Engineer: What surface does this minibinder cover?

Analyst: A mostly helical face of a MarR family transcriptional regulator from Pseudomonadota, where lysines and arginines lie beside hydrophobic side chains. None of these binders has been made or assayed; structures and binding effects alike are predictions.

Engineer: The target sequence is: MTDITSDSVAGRRMSRSSAAQSTTNGASRPQPEDGPQTDLVACVELLFFAYRDFTGGPDAVLEEYGFGRAHHRVLHFVHRNPGLRVADLLDILKITKQSLARVLKQLIDKGFIMQRAGNDDRRERRLFVTAKGGRLADKLSIQQIKHIEAALAKAGPGAAEFARRFLFAMITESDRPRVEALVKLASETRA

The starting binder is: QSVWSRRREAIARFLLRKYGIEVNSEDSIDAVLDEIERRGTLSDDDFEELIDLLFDGEAAEEEQ

This is the structural model for those sequences.
């Protein structure tokens, strides 16, 4: 029935626009000539939706402490790499010095991070999570790991390898050696 | 005075000396950091000094 005039439908029958009703060559649907660029735009959007949902659980946990994603990232990397310097965090996180100072102050004041002197030079302060900080970091990591495991199971055999290769290729080329060392990618070919 | 009050006073003196930034005695550290950000980015040396000031009280407590 091409007549879109329905008394139960809002307004003019043309509210179903010719695009919505032209199923053969409708402008409201992706067209064959949109090809690979449309698929790549979908990937751009999927990165947004996946990240939004990936961070939702951790965000809720962090809100109880007044913490945000920057606090999470600092806590995570210090926990994974005990003895990190403040300069190392700047290189990893690519945030401003002022932002990092604020985040560290909040984490220190609330008892999640501490420092230890490595030698007499104060610029060599080394960062560690406290027992409280380690418990929070572990709680957040468990959530994220479960999310990844569930997604990989749905994606099928070999998904983990291809996902790691894809994500690594998305990293700025000059940064890849440092990132590879930080994430400790395991491979006989790469070890 | 509290450990935070002493740290804030030291930070306030550092900011006045290095940047000519005058902070109120009741300003939070967040308000101070916002003012630094509005004025520009810290140099590496000034940032390291700020970090030292932020940790000063914690370092002493941890080593006891």
């Amino acid at each position: 029935m091409t007549d879109i005039t329905s008394d139960s439908v809002a307004g003019r029958r043309m509210s179903r626009s010719s695009a919505a009703q032209s199923t053969t060559n409708g402008a409201s649907r992706p067209q064959p000539e949109d090809g690979p660029q449309t698929d790549l735009v979908a990937c751009v959007e999927l990165l947004f939706f996946a990240y939004r949902d990936f961070t939702g659980g951790p965000d809720a946990v962090l809100e109880e402490y007044g913490f945000g994603r920057a606090h999470h990232r600092v806590l995570h990397f210090v926990h994974r790499n005990p003895g990190l310097r403040v300069a190392d965090l700047l290189d990893i996180l690519k945030i401003t010095k002022q932002s990092l100072a604020r985040v560290l102050k909040q984490l220190i004041d609330k008892g999640f991070i501490m420092q230890r002197a490595g030698n007499d030079d104060r610029r060599e302060r080394r960062l560690f999570v406290t027992a409280k900080g380690g418990r929070l970091a572990d709680k957040l990591s468990i959530q994220q790991i479960k999310h990844i495991e569930a997604a990989l199971a749905k994606a099928g055999p070999g998904a983990a390898e291809f996902a790691r290769r894809f994500l690594f290729a998305m990293i700025t080329e000059s940064d890849r050696p440092r990132v590879e060392a930080l994430v400790k990618l395991a491979s006989e070919t790469r070890a | 005075q509290s450990v935070w009050s002493r740290r804030r006073e030291a930070i306030a003196r550092f900011l006045l000396r290095k940047y000519g930034i005058e902070v109120n005695s009741e300003d939070s550290i967040d308000a101070v950091l916002d003012e630094i950000e509005r004025r520009g980015t810290l140099s590496d040396d000034d940032f390291e000094e700020l970090i030292d000031l932020l940790f000063d009280g914690e370092a002493a407590e941890e080593e006891q």

What comes of changing the binder's leucine 50 to glutamine and aspartate 52 to arginine?

Analyst: Predicted binding is weaker, so the start remains our reference, the best design so far. Binder Asp52 pairs with target Arg125, which an arginine could repel. The variant has no reliable pose, though, and losing Leu50 may also matter.

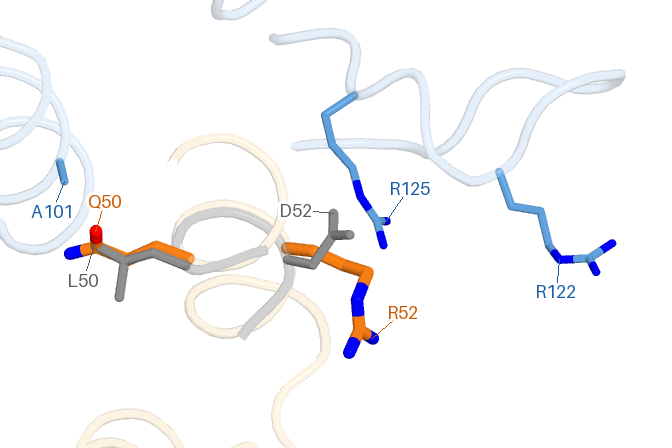
Aspartate 52 to arginine and leucine 50 to glutamine, with old side chains gray, new ones orange, and target Ala101, Arg122 and Arg125 blue. Throughout, dashed lines are the polar contacts of just the one model drawn; the text follows the consensus of the predictions, so the two can differ.

Engineer: And aspartate 30 to glutamate?

Analyst: Computed binding goes down. Binder Asp30 forms a salt bridge with target Arg102. Glutamate keeps the charge, so its extra length is the likely problem, although its placement is uncertain.

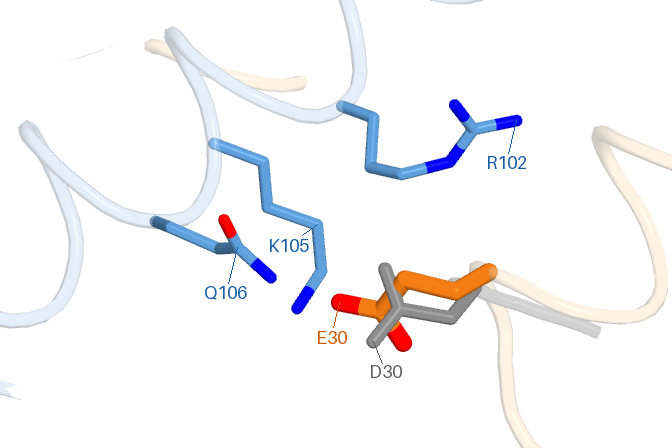
Aspartate 30 to glutamate, with target Arg102, Lys105 and Gln106.

Engineer: Aspartate 44 to lysine, phenylalanine 55 to methionine and alanine 59 to leucine?

Analyst: Predicted affinity falls. In the reference, Asp44 pairs with target Lys97, and Phe55 rests against target Ile108, Gln115, Arg125 and Leu127. Reversing the charge or removing the ring could hurt, but the new contacts are unclear.

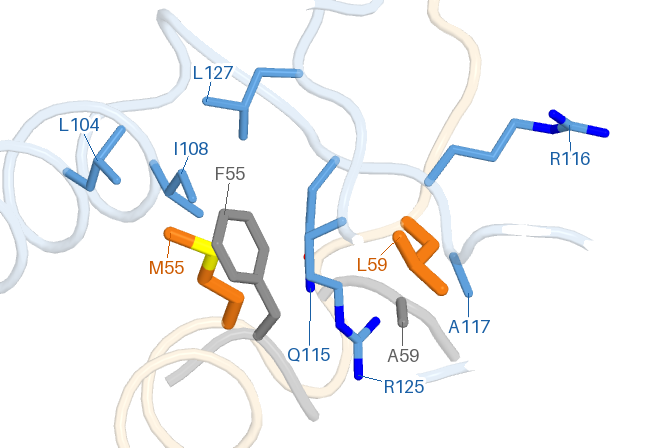
Phenylalanine 55 to methionine and alanine 59 to leucine, with target Ile108, Gln115, Arg125 and Leu127.

Engineer: What about leucine 42 to glycine with phenylalanine 47 to tyrosine?

Analyst: The modelled interaction gets weaker, with no dependable structure. Glycine may loosen the binder loop whose backbone hydrogen-bonds to target Lys97, while tyrosine's hydroxyl may suit hydrophobic target Val86 and Leu90 poorly.

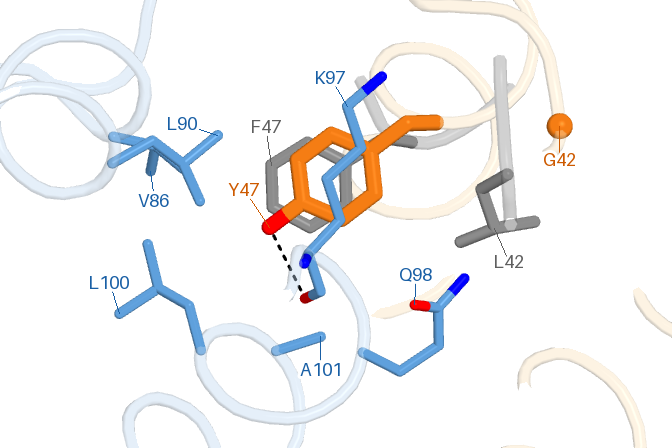
Phenylalanine 47 to tyrosine and leucine 42 to glycine, with target Val86, Leu90 and Lys97.

Engineer: Phenylalanine 47 to valine and phenylalanine 55 to tyrosine?

Analyst: Computed binding drops. Both rings in the binder's third helix meet hydrophobic target residues. Shrinking one and making the other more polar plausibly spoils that fit, though the variant cannot be placed with confidence.

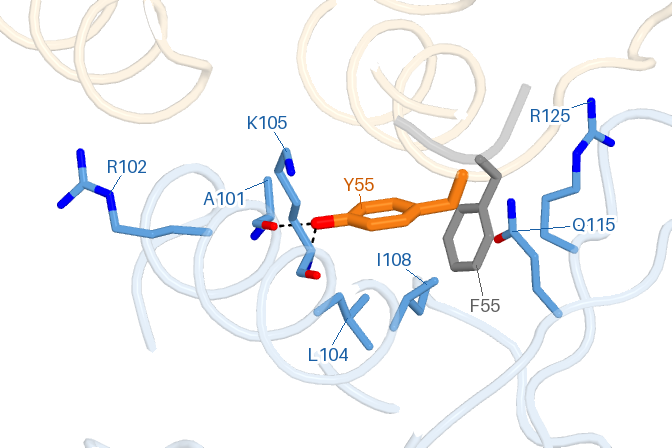
Phenylalanine 55 to tyrosine, with target Ile108, Gln115 and Arg125.

Engineer: Threonine 41 to glycine, leucine 42 to methionine, leucine 54 to isoleucine and glutamate 63 to alanine?

Analyst: Predicted affinity rises, making this the reference. Binder Met42 keeps the backbone hydrogen bond and adds packing against target Lys97 and Gln98, while Ile54 still covers target Ala101 and Lys105. Binder Ile11 and Glu26 also engage that lysine. No single mutation can take the credit.

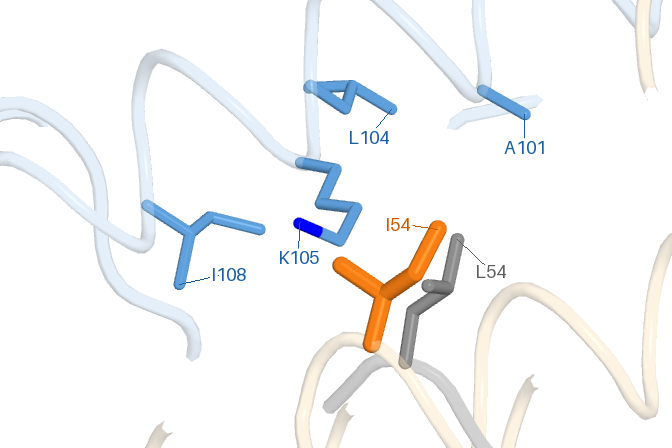
Leucine 54 to isoleucine, with target Ala101 and Lys105.

Engineer: Serine 5 to threonine, aspartate 52 to glutamate and glutamate 61 to alanine?

Analyst: Predicted binding is about the same, so the reference stays. Binder Glu52 preserves the salt bridge to target Arg125, suggesting either acid serves. The other positions make little or no contact.

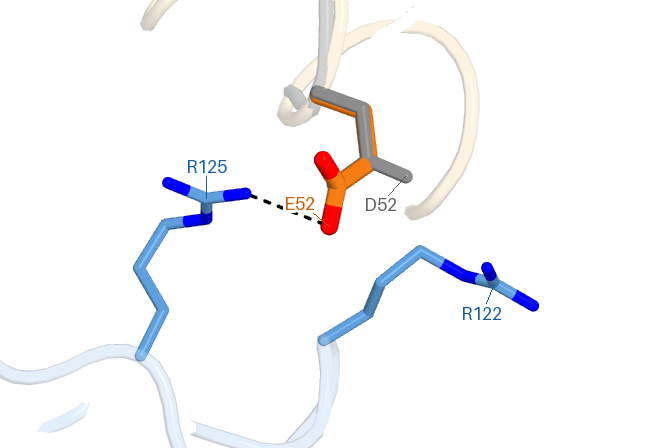
Aspartate 52 to glutamate, with target Arg122 and Arg125.

Engineer: How about glutamate 26 to aspartate and isoleucine 51 to glutamine?

Analyst: Predicted affinity falls sharply, leaving no trustworthy pose. Binder Glu26 pairs with target Lys105, and Ile51 sits against target Val86. A polar amide may disrupt that hydrophobic contact, but this variant cannot separate the mutations.

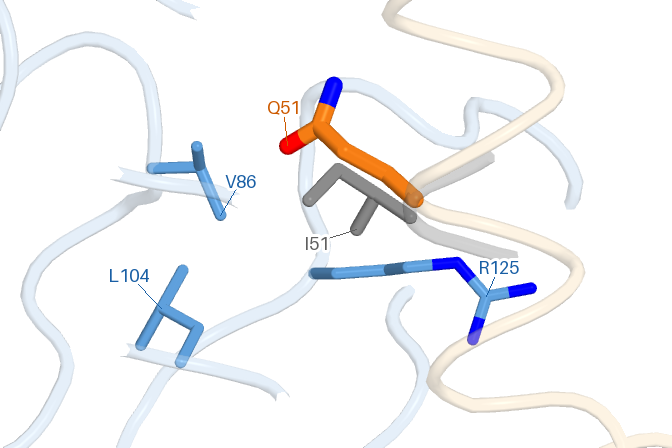
Isoleucine 51 to glutamine, with target Val86, Leu104 and Arg125.

Engineer: Valine 23 to alanine, alanine 59 to glutamate and glutamate 61 to alanine?

Analyst: Computed binding goes up, and all three carry forward. Binder Glu59 now reaches target Ala117, and neighbouring Glu58 settles against target Ile108. That added packing may explain the gain, since neither new alanine holds a target contact.

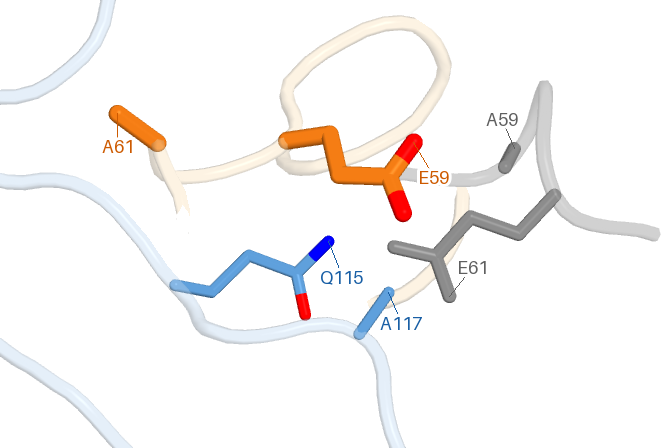
Alanine 59 to glutamate and glutamate 61 to alanine near target Gln115 and Ala117, with the old binder laid onto the new pose.

Engineer: Arginine 7 to glutamate, glutamate 37 to glutamine and leucine 50 to asparagine?

Analyst: The modelled interaction gets far weaker, and its geometry is uncertain. Binder Arg7 pairs with target Asp109, which glutamate would probably repel. The mutations may also disturb Glu37's fit against target Thr96 and Gln98, and Leu50's against target Ala101.

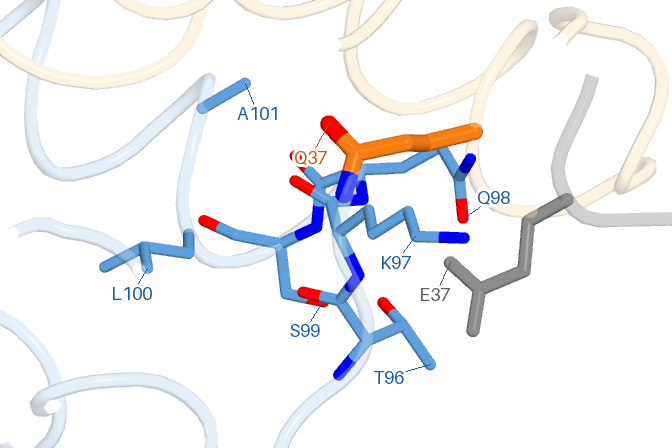
Glutamate 37 to glutamine near target Thr96 and Gln98, with the variant laid onto the earlier design's pose.

Engineer: Leucine 33 to phenylalanine with alanine 60 to isoleucine?

Analyst: Predicted binding is weaker. Binder Phe33 still meets target Arg102, and Ile60 gains target Ala117, but Met42 loses its hydrogen bond to target Lys97 and its packing against target Gln98. The added bulk may shift the loop.

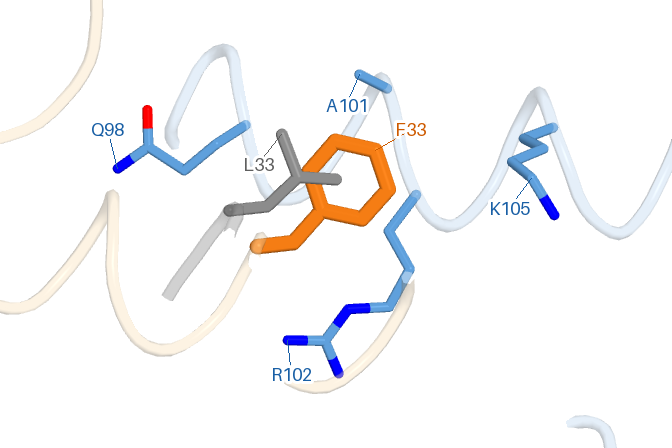
Leucine 33 to phenylalanine, with target Gln98, Ala101 and Arg102.

Engineer: Glutamate 59 to glutamine alone?

Analyst: Computed binding holds roughly level, and the reference stands. Binder Gln59 only grazes target Gln115 and Ala117, while Asp56 gains a salt bridge to target Arg122. The charge at 59 seems dispensable.

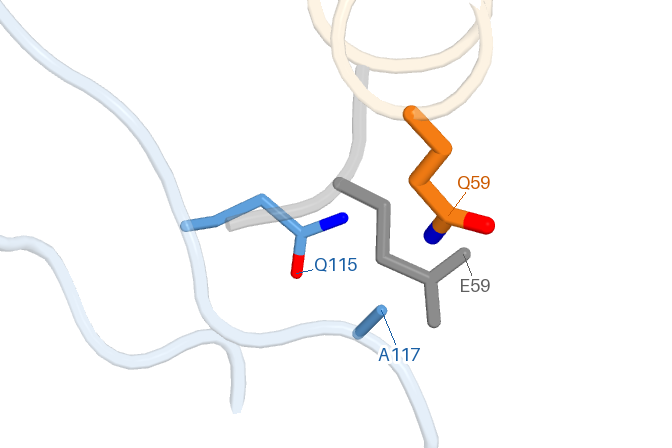
Glutamate 59 to glutamine, with target Gln115 and Ala117.

Engineer: Glutamate 37 to asparagine, glutamate 59 to asparagine and glutamate 62 to tryptophan?

Analyst: Here predicted affinity falls. Binder Asn37 keeps target Gln98 but loses target Thr96, and Asn59 loses target Ala117, perhaps because both are shorter. The tryptophan finds no lasting partner on the target.

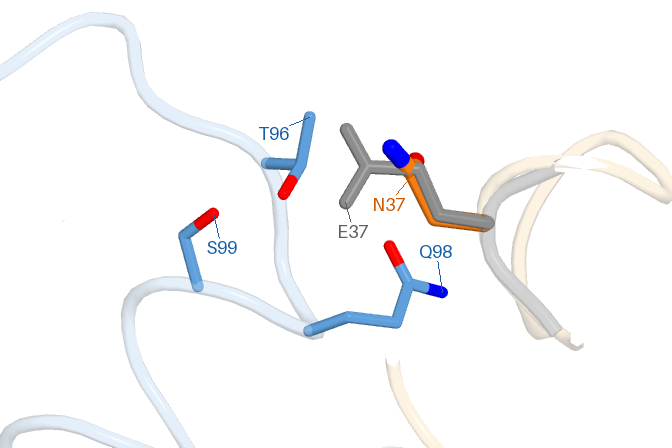
Glutamate 37 to asparagine, with target Thr96, Gln98 and Ser99.

Engineer: Glutamate 26 to aspartate, now with valine 32 to alanine?

Analyst: The modelled interaction gets stronger, giving a new reference. Binder Asp26 keeps the salt bridge to target Lys105, and binder Ile29 now leans on that lysine; Ala32 stays off the interface. Either mutation could be responsible. The earlier sharp fall now points toward glutamine at 51, though the background differs.

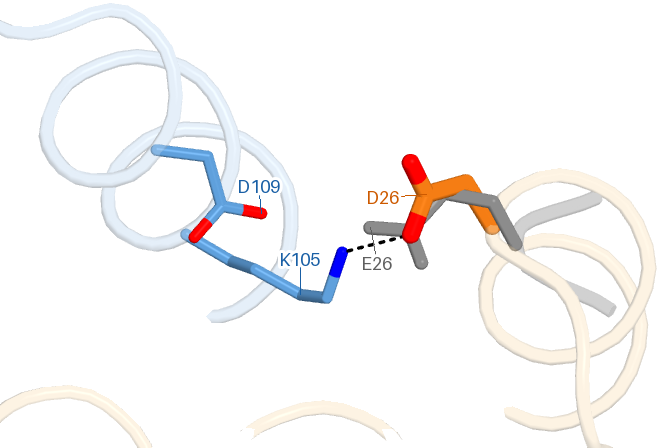
Glutamate 26 to aspartate, with target Lys105 and Asp109.

Engineer: What does leucine 15 to phenylalanine do?

Analyst: Predicted binding is stronger, and the mutation is kept. Neither side chain at this first-helix position steadily touches the target, so direct contacts don't explain it. The ring may adjust the binder's own packing: its Leu33 gains target Gln98, while some contacts elsewhere disappear.

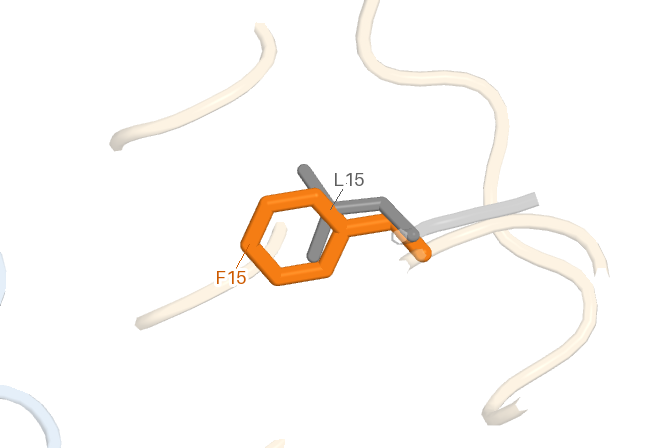
Leucine 15 to phenylalanine, with no target residue near enough to draw.

Engineer: Glutamate 37 to aspartate and leucine 50 to phenylalanine?

Analyst: Computed binding goes down. Binder Asp37 loses glutamate's hydrogen bond to target Thr96, again suggesting that reach matters. Binder Phe50 meets target Ala101, but Ile54 loses that contact, so the ring may share the blame.

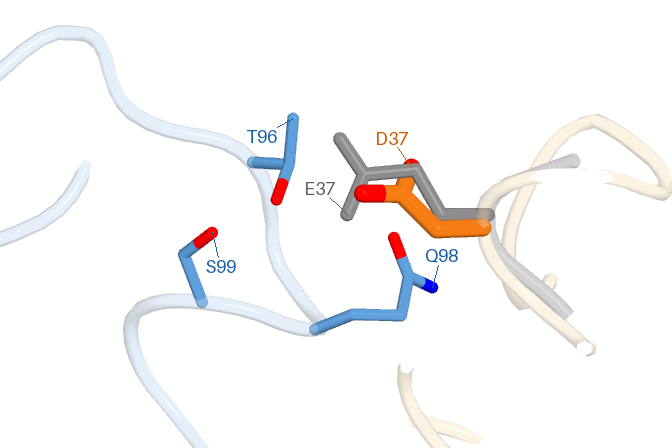
Glutamate 37 to aspartate, with target Thr96, Gln98 and Ser99.

Engineer: Which design comes out best overall?

Analyst: The reference that gains Phe15, with far stronger predicted binding than the start: QSVWSRRREAIARFFLRKYGIEANSDDSIDAALDEIERRGGMSDDDFEELIDLIFDGEEAAEAQ

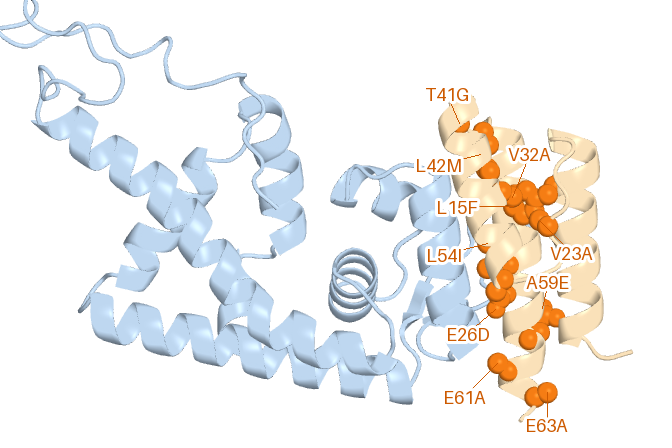
The final complex, with the target pale blue, the binder pale orange and side chains that differ from the start as orange spheres.

Engineer: So what does this target want from a binder?

Analyst: The predictions favor a hydrophobic centre edged with complementary charges. Binder Phe47 and Ile51 cover target Val86, Ile54 covers target Ala101, and Phe55 meets target Ile108 and Leu127. Binder acids at 26, 30, 44 and 52 pair with target Lys105, Arg102, Lys97 and Arg125 respectively, while binder Arg7 answers target Asp109. Length appears to matter too: aspartate at binder position 30, glutamate at 37 to reach target Thr96, and methionine at 42 lying along target Lys97 and Gln98.

They disfavor reversed charges at binder positions 7, 44 and 52, more polar or smaller side chains in the centre, glycine at 42, extra bulk at 33, and the tried replacements for Leu50. Those warnings come from combined mutations, so each remains an inference.